User: Which surface of the target does this antibody cover? The target is the CRISPR system Cms protein Csm2, from Archaea. I have its sequence and the starting heavy and light variable domains.

Target, Csm2: MDRRNIVEKIKKDLPDILAGDSKKLVEDAEDLGELLGKEKREGGTGMTTSQIRNIFSEVKKMEFDKYKIELLRPKLAYTAGRHREVLPLQEVLDEAIKEIDDDEGKFDRFKDFFEAIVAYHRKWGKD

Starting antibody: VH: EVKLLESGPGLVQPSQTLSLTCTVSGFSLTEYGVSWVRQPPGKGLEWIAAIFSDGDKDYNSALKSRLSINRDTSKSQVFLKMNSLQTEDTAIYFCTRSDEFPSFDYWGPGTMVTVSS VL: DIQMTQSPPSLSASLGDKVTITCQASQDANNLLAWYQQKPGKAPRQLIRYVSILELGTPSRFSGSGSGRDFSFSISNVASEDIASYYCLQLYLGSTFGAGTKLEIK

This is the structural model for those sequences.
């Protein structure tokens, strides 16, 4: 599957994922985790375990706050612009943050989705 | 009290190498990046190089072959070298701090560099 | 590289006017766009980050808007202290300033 096709499919699924579709959450997290963790010559982007855990640790600690959640978007974009291996994650998370809007339940499922991506990335990613 | 201060030679001749130093205080170079921005007299701003908090570097693609940026974190200094100077390199050179929500939030006062025979 | 096309290159306004400056990016800048004010002989000062977020100390008569590739900066109720040059900056892929806009007051 082309990187663009994987990212676009996940972006289309995000409303369902954040509304509670656990099957899509797990399937799309597995696909994204593989894309991020595989090396470039294997069709992935080569995002390291340290990179994804550092980003997730900041998000995991957050309580629901619409203003602070919106400010994740520029931080993610800046990280991805400096470290292009992060771009698929940034694109998916940016769209997911827009879907949260002012819905605390969607924020909880956003964190579940990101945690699943980190878990599946571990299968492929290097230190 | 975040501060940045540029220092350099003032007047240099064409074909020489420019060496500039940005001395910072009030923050660690391991926490924030530093960029160099220049402004020719009467003209606009041009970003030229950056060194980030993790030590990664980035250069303006049009100038990259002539540029080198380095730092000494223990001395709180960032260094810029530009080879093969021409009169078109005459400008005020600023250093500025980059934060994690990207912006150039603190600036030095700039140092004038004149490239003339 | 992302190129930034800023317009107009200069503006002449009366006190109390509303003025608008635009920047267009050559590709999506992911809203990593800031606006700077530079008074003659001074270092630039950041007024706005992330398209529309005012820096501390930026008067509320300044505003920014836009998304993607198209961004606007406005000054409502222009005052004499607003005489300056204004620049956009994209920070997504490298860093690129617009060419600048010089604001003069009649």
């Amino acid at each position: 599957m082309d990187r663009r096709n994987i990212v676009e499919k996940i972006k289309k699924d995000l409303p369902d994922i954040l509304a509670g579709d656990s099957k899509k959450l797990v399937e799309d997290a597995e696909d994204l985790g593989e894309l991020l963790g595989k090396e470039k010559r294997e069709g992935g982007t080569g995002m390291t375990t340290s990179q994804i855990r550092n980003i997730f640790s900041e998000v995991k600690k957050m309580e629901f706050d619409k203003y602070k959640i919106e400010l994740l978007r520029p931080k993610l974009a800046y990280t991805a612009g400096r470290h292009r291996e992060v771009l698929p994650l940034q694109e998916v998370l940016d769209e997911a943050i827009k879907e949260i809007d002012d819905d605390e339940g969607k924020f909880d499922r956003f964190k579940d989705f990101f945690e699943a991506i980190v878990a599946y990335h571990r299968k492929w990613g290097k230190d | 009290e975040v501060k940045l201060l540029e220092s350099g030679p003032g007047l240099v001749q064409p074909s020489q190498t420019l060496s500039l130093t940005c001395t910072v205080s009030g923050f660690s170079l391991t926490e924030y990046g530093v960029s160099w921005v220049r402004q020719p007299p009467g003209k606009g701003l041009e970003w030229i190089a950056a060194i980030f908090s993790d030590g990664d570097k980035d250069y303006n693609s049009a100038l990259k072959s002539r540029l080198s940026i380095n730092r000494d974190t223990s001395k709180s200094q960032v260094f810029l070298k530009m080879n093969s100077l021409q009169t078109e390199d005459t400008a005020i050179y600023f250093c500025t701090r980059s934060d994690e929500f990207p912006s150039f939030d603190y600036w030095g006062p700039g140092t004038m560099v004149t490239v003339s025979s | 590289d992302i190129q930034m096309t800023q317009s107009p290159p200069s503006l002449s306004a009366s006190l109390g006017d509303k003025v608008t400056i635009t920047c267009q990016a050559s590709q999506d800048a992911n809203n990593l766009l800031a606006w700077y004010q530079q008074k003659p002989g001074k270092a630039p000062r950041q007024l706005i980050r992330y398209v529309s977020i005012l820096e501390l100390g930026t008067p509320s008569r300044f505003s920014g808007s836009g998304s993607g590739r198209d961004f606007s900066f406005s000054i409502s109720n222009v005052a004499s202290e607003d005489i300056a040059s204004y620049y956009c900056l994209q920070l997504y892929l490298g860093s690129t300033f617009g060419a600048g806009t010089k604001l003069e007051i009649k």

Expert: A mostly helical face. Its greasy part is L71, P74, A77 and Y78; around that lie basic K75, R82 and R84, and polar Q90. Heavy and light chain loops both reach it. Residues are numbered sequentially along each chain. All structures and binding effects discussed here are computed predictions, not measurements, so whether any design really binds is unknown.

User: Take heavy D to E at position 54, in CDR-H2, with light Y to S at position 92, in CDR-L3. Heavy D54 forms a salt bridge with target R82, and light Y92 rests on target A77 and G81. Can I order this variant without worrying about losing binding?

Expert: No, binding is predicted to drop, so the start remains the best design so far. Neither new side chain can be placed reliably. Serine is far smaller than tyrosine and has no ring, which may cost contact, but the edits came together and neither can be blamed alone.

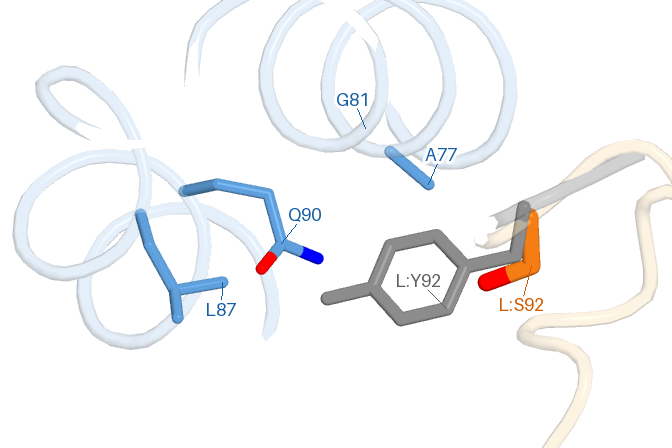
Light Y92S near target A77, G81, L87 and Q90, with the old side chain gray, the new one orange and the target blue. In every panel, a dashed line is a polar contact in that particular model; the text goes by what most predictions agree on, which may be fewer bonds.

User: Next, light N to K at position 30, in CDR-L1. N30 touches target A77 and hydrogen-bonds to Q90. Does this variant gain or lose affinity for the target?

Expert: It is predicted to lose affinity, and the edit is dropped. The model gives no trustworthy position for K30, so the contacts don't explain the loss. Lysine is longer and positively charged, which may suit this spot less well than a small neutral amide.

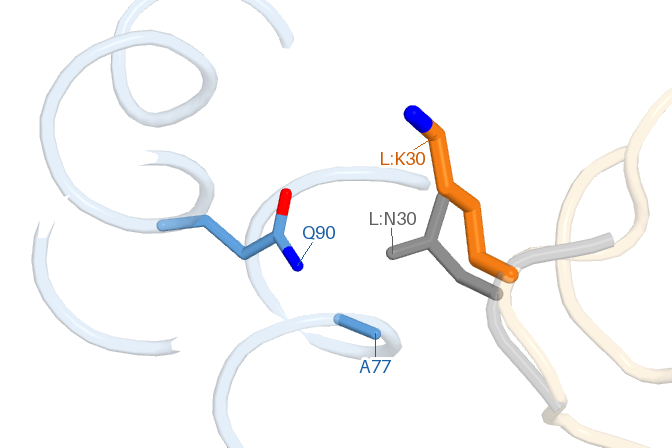
Light N30K near target A77 and Q90.

User: Heavy E to A at position 100, in CDR-H3, plus light Y to P at position 50, in CDR-L2. Heavy E100 pairs with target K75 in a salt bridge; light Y50 lies against target P74. Would this variant be preferred over the best design so far?

Expert: No, the best design so far is predicted to bind better, and it stays unchanged. Both new residues are placed with too little confidence to read their contacts. Alanine cannot form a salt bridge and proline has no aromatic ring, so either edit could contribute.

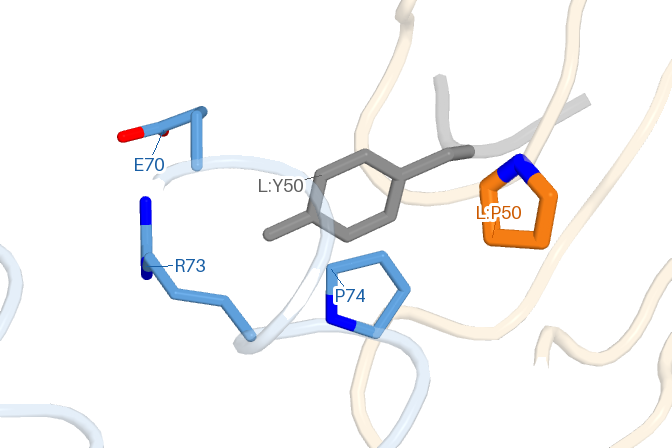
Light Y50P near target E70, R73 and P74.

User: Now heavy S to E at position 98, in CDR-H3, and light I to Y at position 53, in CDR-L2. Heavy S98 only grazes target Y78, and light I53 only grazes L71. Can I order it without worrying about losing binding?

Expert: Yes, binding is predicted to improve, and both edits carry forward. Heavy E98 now hydrogen-bonds to Y78 and rests against it, probably because glutamate is longer than serine. Light Y53 still has only a slight contact with L71. Elsewhere, heavy D54 hydrogen-bonds to H83 and light Y92 reaches L87 and Q90, while heavy F101 loses K75 and light N30 loses A77. The gain can't be assigned to one edit.

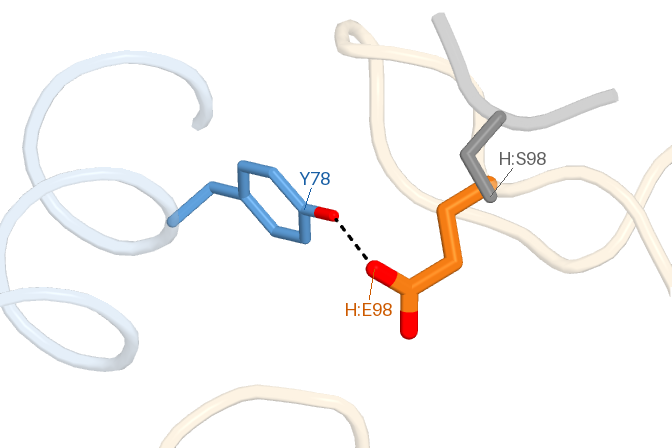
Heavy S98E near target Y78.

User: Three together: heavy D to N at position 56, in CDR-H2; heavy D to E at position 99, in CDR-H3; and light Y to L at position 50. Heavy D56 hydrogen-bonds to target H83 and sits against it, heavy D99 has a glancing contact with Y78, and light Y50 covers P74. Does affinity go up or down?

Expert: It is predicted to go up, and all three edits are kept. The N56 side chain hydrogen-bonds to the backbone of R82 and still touches H83; asparagine is uncharged but remains polar, which likely allows this. E99 has the same faint contact as before, L50 touches P74 less, and light N30 regains A77. Which edit helps is unresolved.

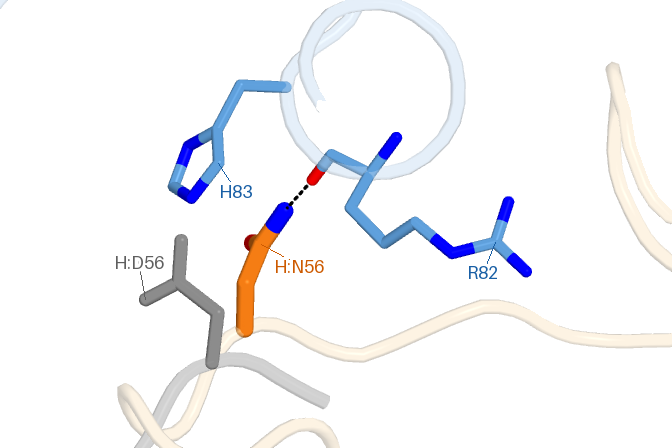
Heavy D56N near target R82 and H83.

User: Heavy E99 goes back to D, and light N becomes L at position 31, in CDR-L1. Heavy E99 grazes target Y78; light N31 has no steady contact. Would this variant be preferred over the best design so far?

Expert: Yes, it is predicted to bind better, and it becomes the best design so far. Light L31 now lies against target R73, perhaps using the nonpolar part of that long side chain. Heavy D99 touches Y78 as weakly as E99 did. The contacts favor L31 as the source, though the pair was not separated.

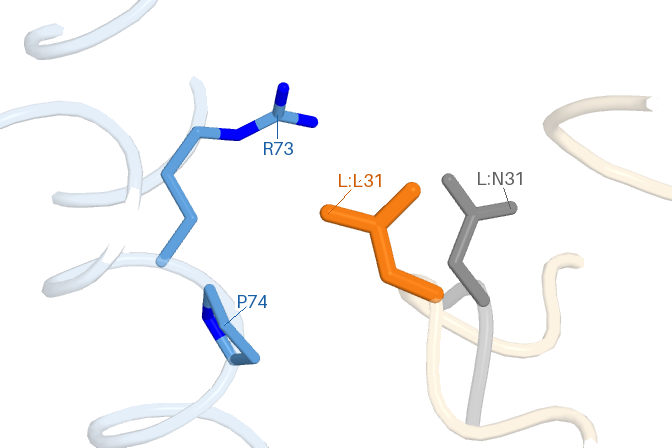
Light N31L near target R73 and P74.

User: Three light chain edits: N to I at position 30, Y to R at 53 and Y to H at 92. N30 touches target A77 and hydrogen-bonds to Q90. Y53 grazes Y67 and L71. Y92 contacts A77, L87 and Q90, with hydrogen bonds to Q90 and, through its own backbone, to R82. Can I order this without worrying about losing binding?

Expert: No, binding is predicted to drop, and none of the three is kept. I30 meets R73, A77 and D94, and R53 hydrogen-bonds to Y67, but H92 keeps only A77, including a hydrogen bond to its backbone. Light D1 gains a salt bridge with R84, and light L93 lets go of R84. Isoleucine's side chain cannot hydrogen-bond to Q90, one likely cost among several.

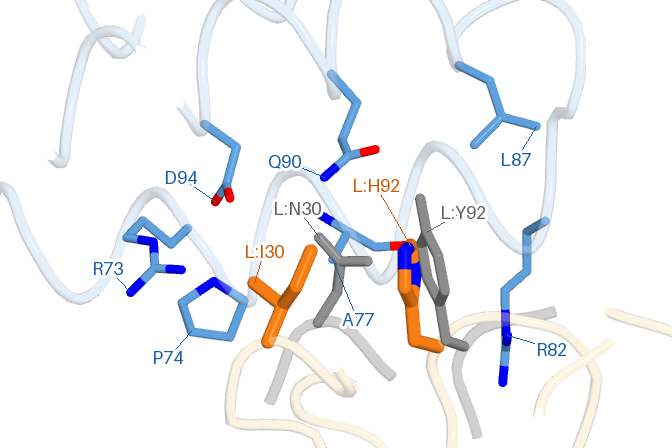
Light Y92H and N30I near target R73, P74, A77, R82, L87, Q90 and D94.

User: A single edit: heavy D to W at position 54. D54 now hydrogen-bonds to target H83. Is affinity gained or lost?

Expert: The prediction is a loss, and D54 stays. W54 leans on H83 without the hydrogen bond. Tryptophan adds bulk but removes a negative charge from a basic area, which probably explains the poorer result.

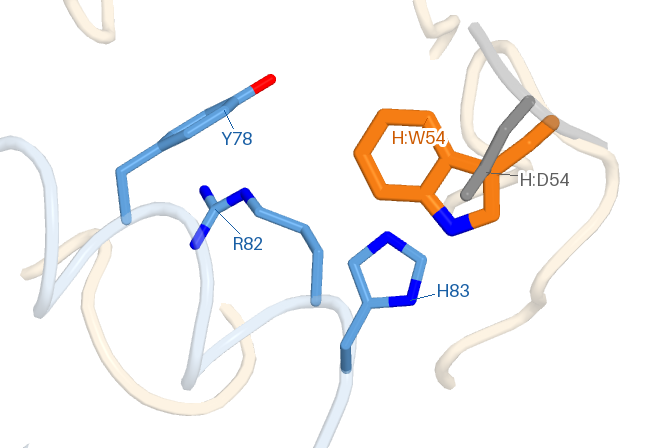
Heavy D54W near target Y78, R82 and H83.

User: Heavy D to E at position 58, in CDR-H2, with light N to D at position 30. Heavy D58 has a salt bridge with target R84; light N30 touches A77 and hydrogen-bonds to Q90. Would this variant be preferred?

Expert: No, the best design so far is predicted to bind far better, and it stands. E58 keeps the salt bridge, and D30 keeps both its contacts but brings a negative charge close to target D94. Repulsion there is a likely cause, though the longer E58 can't be cleared. A new hydrogen bond from heavy N56 to H83 does not rescue the variant.

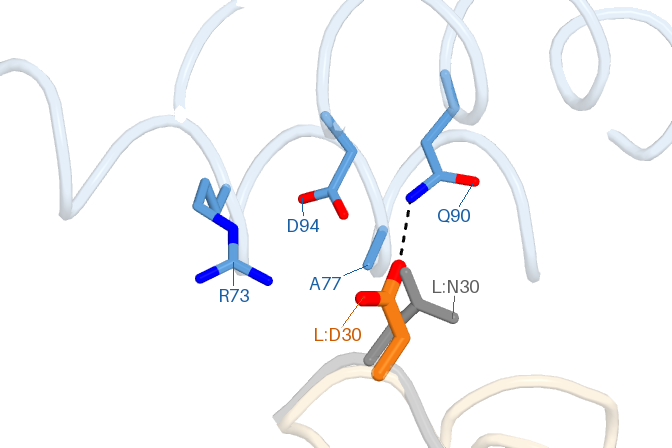
Light N30D near target R73, A77, Q90 and D94.

User: Three heavy chain edits: D to T at position 58, E to W at 98 and P to L at 102, in CDR-H3. D58 pairs with target R84, E98 now pairs with R82, and P102 covers Y78. Can I order this variant without worrying about losing binding?

Expert: No, binding is predicted to fall sharply, and the three edits are discarded. T58 has no steady contact; W98 and L102 both rest on Y78. Losing two acids that faced arginines is the likeliest reason, although the edits were not tested apart. The light chain also loses backbone hydrogen bonds from L91 and Y92 to R82, and L93 loses L87.

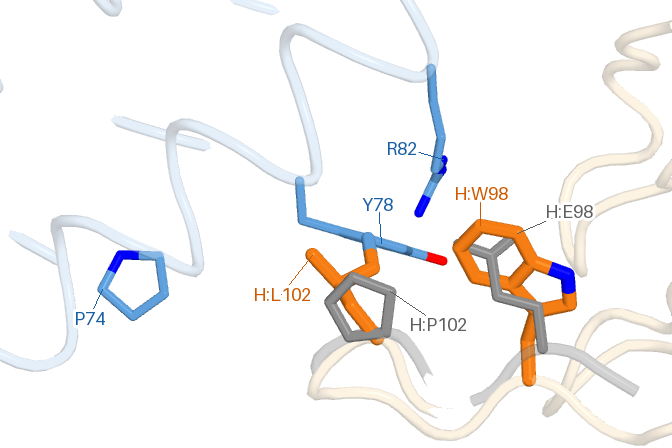
Heavy P102L and E98W near target P74, Y78 and R82.

User: Light L to W at position 50, alone. L50 has only a light contact with target P74. Does the variant gain or lose affinity?

Expert: It is predicted to gain affinity, and W50 carries forward. It covers both L71 and P74. A large aromatic side chain offers more nonpolar surface than leucine, which probably suits this greasy patch, and here the edit stands alone.

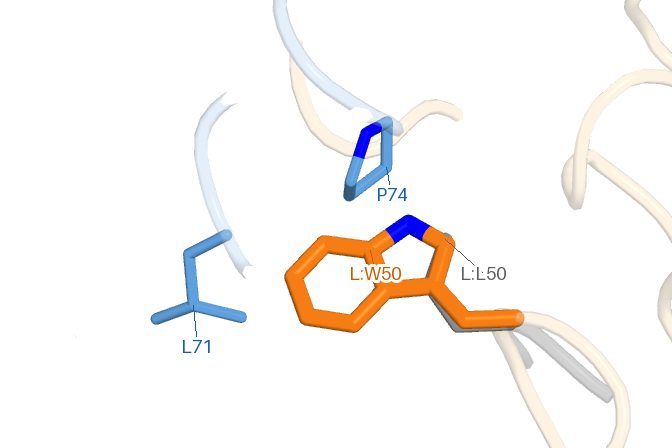
Light L50W near target L71 and P74.

User: Light W50 goes back to L, and light L becomes Y at position 93, in CDR-L3. W50 covers target L71 and P74; L93 touches R84 and L87. Would this variant be preferred over the best design so far?

Expert: No, it is predicted to bind far worse, so W50 and L93 both stay. L50 reaches only P74, while Y93 touches G81 and R84 but not L87. Less nonpolar contact is the likely reason, with the two edits' shares unknown.

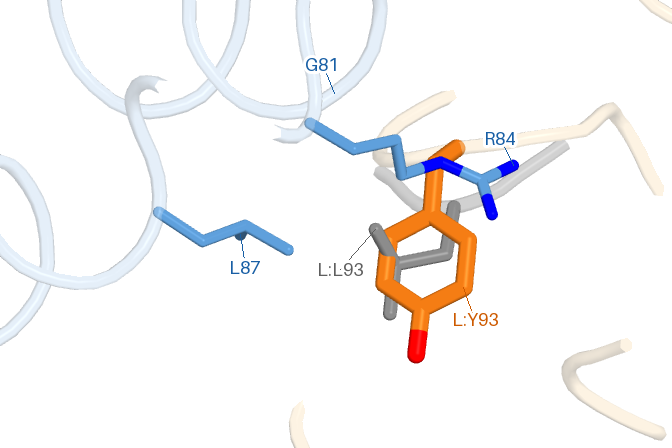
Light L93Y near target G81, R84 and L87.

User: Light N to P at position 30, and light G to L at position 94, in CDR-L3. N30 hydrogen-bonds to target Q90; G94 grazes R84. Can I order it without worrying about losing binding?

Expert: No, a large drop in binding is predicted, and neither edit is kept. Neither new residue has a dependable modelled position. Proline's side chain cannot replace asparagine's hydrogen bond, a plausible part of the loss, but L94 may matter too.

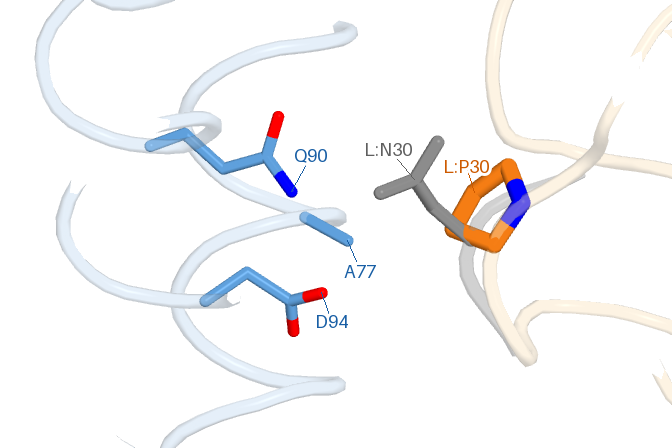
Light N30P, with the variant laid onto the earlier design's pose, near target A77, Q90 and D94.

User: Heavy F to K at position 52, in CDR-H2, on its own. F52 lies against target R82. Is affinity gained or lost?

Expert: A large loss is predicted, and F52 stays. K52 finds no steady contact, likely because its positive charge is repelled by R82. Other contacts go as well: heavy D58 with R84, light Y92 against Q90, and light L93 against L87.

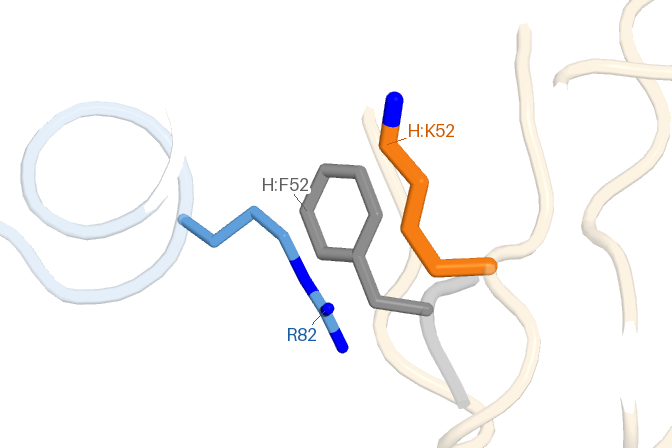
Heavy F52K near target R82.

User: Light L to I at position 32, in CDR-L1, also alone. L32 touches target P74, A77 and Y78. Would this variant be preferred?

Expert: No, the best design so far is predicted to bind far better and keeps L32. I32 still meets P74 and A77 but misses Y78. The two side chains are equally greasy and differ in shape, so shape may matter here; one lost contact hardly explains so large a drop.

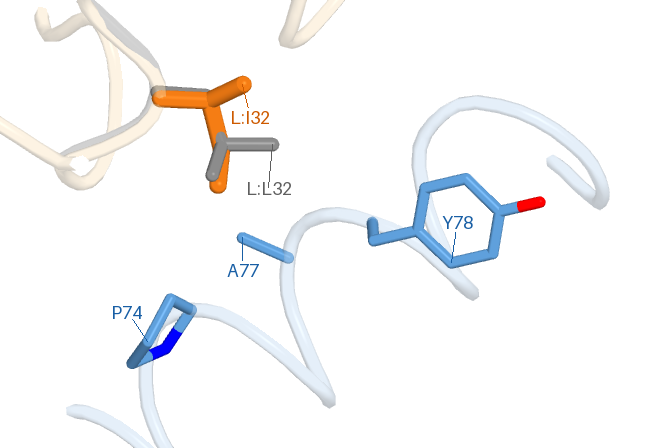
Light L32I near target P74, A77 and Y78.

User: Heavy D to P at position 54, heavy D to K at 99, and light Y to F at 92. Heavy D54 hydrogen-bonds to target H83, and heavy D99 grazes Y78. Light Y92 contacts A77, L87 and Q90, with hydrogen bonds to Q90 and, from its backbone, to R82. Can I order this without worrying about losing binding?

Expert: No, binding is predicted to fall steeply, and the best design so far is unchanged. F92 keeps everything except the hydrogen bond to Q90, which phenylalanine, lacking a hydroxyl, cannot make. P54 merely grazes H83, and K99 touches Y78 as faintly as D99 did. The blame can't be divided among the three.

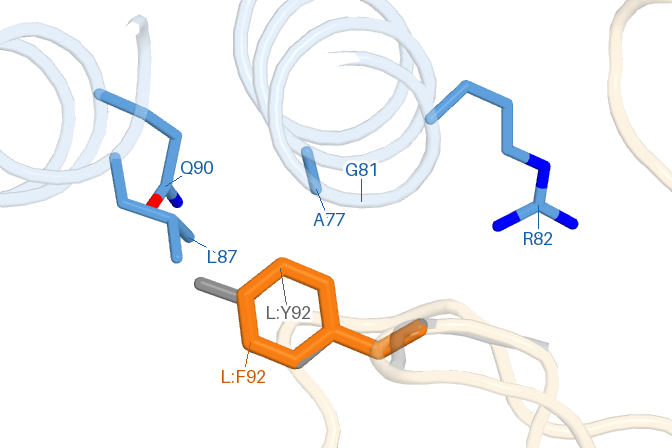
Light Y92F near target A77, G81, R82, L87 and Q90.

User: Heavy E to D at position 100, with light L to P at position 32. Heavy E100 now only grazes target Y78; light L32 covers P74, A77 and Y78. Does the variant gain or lose affinity?

Expert: It is predicted to lose a great deal, and both edits are dropped. D100 makes fuller contact with Y78, but P32 touches only A77, likely because proline is smaller than leucine. Light L31 picks up P74, while light N30 loses its hydrogen bond to Q90.

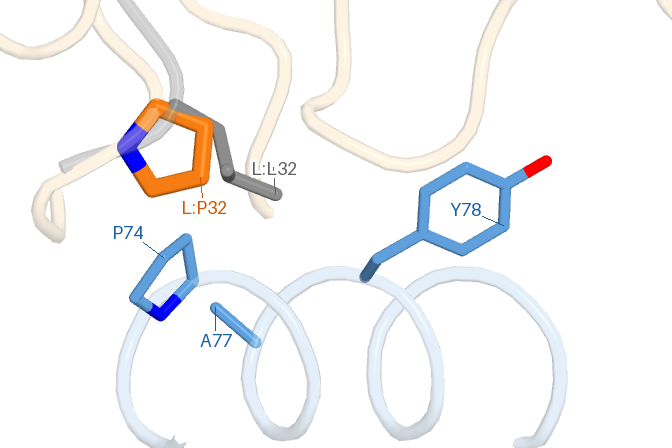
Light L32P near target P74, A77 and Y78.

User: Which design comes out on top overall?

Expert: The one completed by light W50. Against the start it carries heavy D56N and S98E, and light N31L, Y50W and I53Y. It is predicted to bind far better than the start, through a confidently modelled interface.

Best design: VH: EVKLLESGPGLVQPSQTLSLTCTVSGFSLTEYGVSWVRQPPGKGLEWIAAIFSDGNKDYNSALKSRLSINRDTSKSQVFLKMNSLQTEDTAIYFCTREDEFPSFDYWGPGTMVTVSS VL: DIQMTQSPPSLSASLGDKVTITCQASQDANLLLAWYQQKPGKAPRQLIRWVSYLELGTPSRFSGSGSGRDFSFSISNVASEDIASYYCLQLYLGSTFGAGTKLEIK

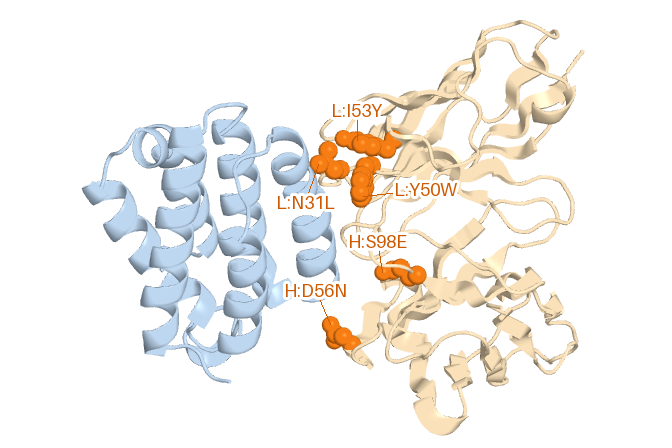
The whole final complex, with the target pale blue, the binder pale orange and the side chains that differ from the start as orange spheres.

User: So what does this target want from a binder?

Expert: The predictions favor nonpolar light chain residues over L71, P74, A77 and Y78. W50 is the clearest gain, and L32 tolerates not even isoleucine. L31, against R73, also looks useful, though it arrived with another edit.

Around the basic residues, they favor acids on the heavy chain: D54 by H83, D58 by R84 and E98 by R82. Only D54 has support from a single edit, its change to W; the cases for D58 and E98 rest on combined edits. Heavy F52 should stay aromatic rather than become a lysine beside R82.

Near Q90, light N30 does best as a small, neutral, polar residue. Lysine alone is predicted to hurt, and I, D and P all appear in losing combinations. Light Y92 offers both a ring and a hydrogen bond; S, H and F each appear in weaker variants, never alone.

What to avoid, then, is positive charge facing the arginines, negative charge near D94, and trimming or reshaping the side chains that fill the greasy patch.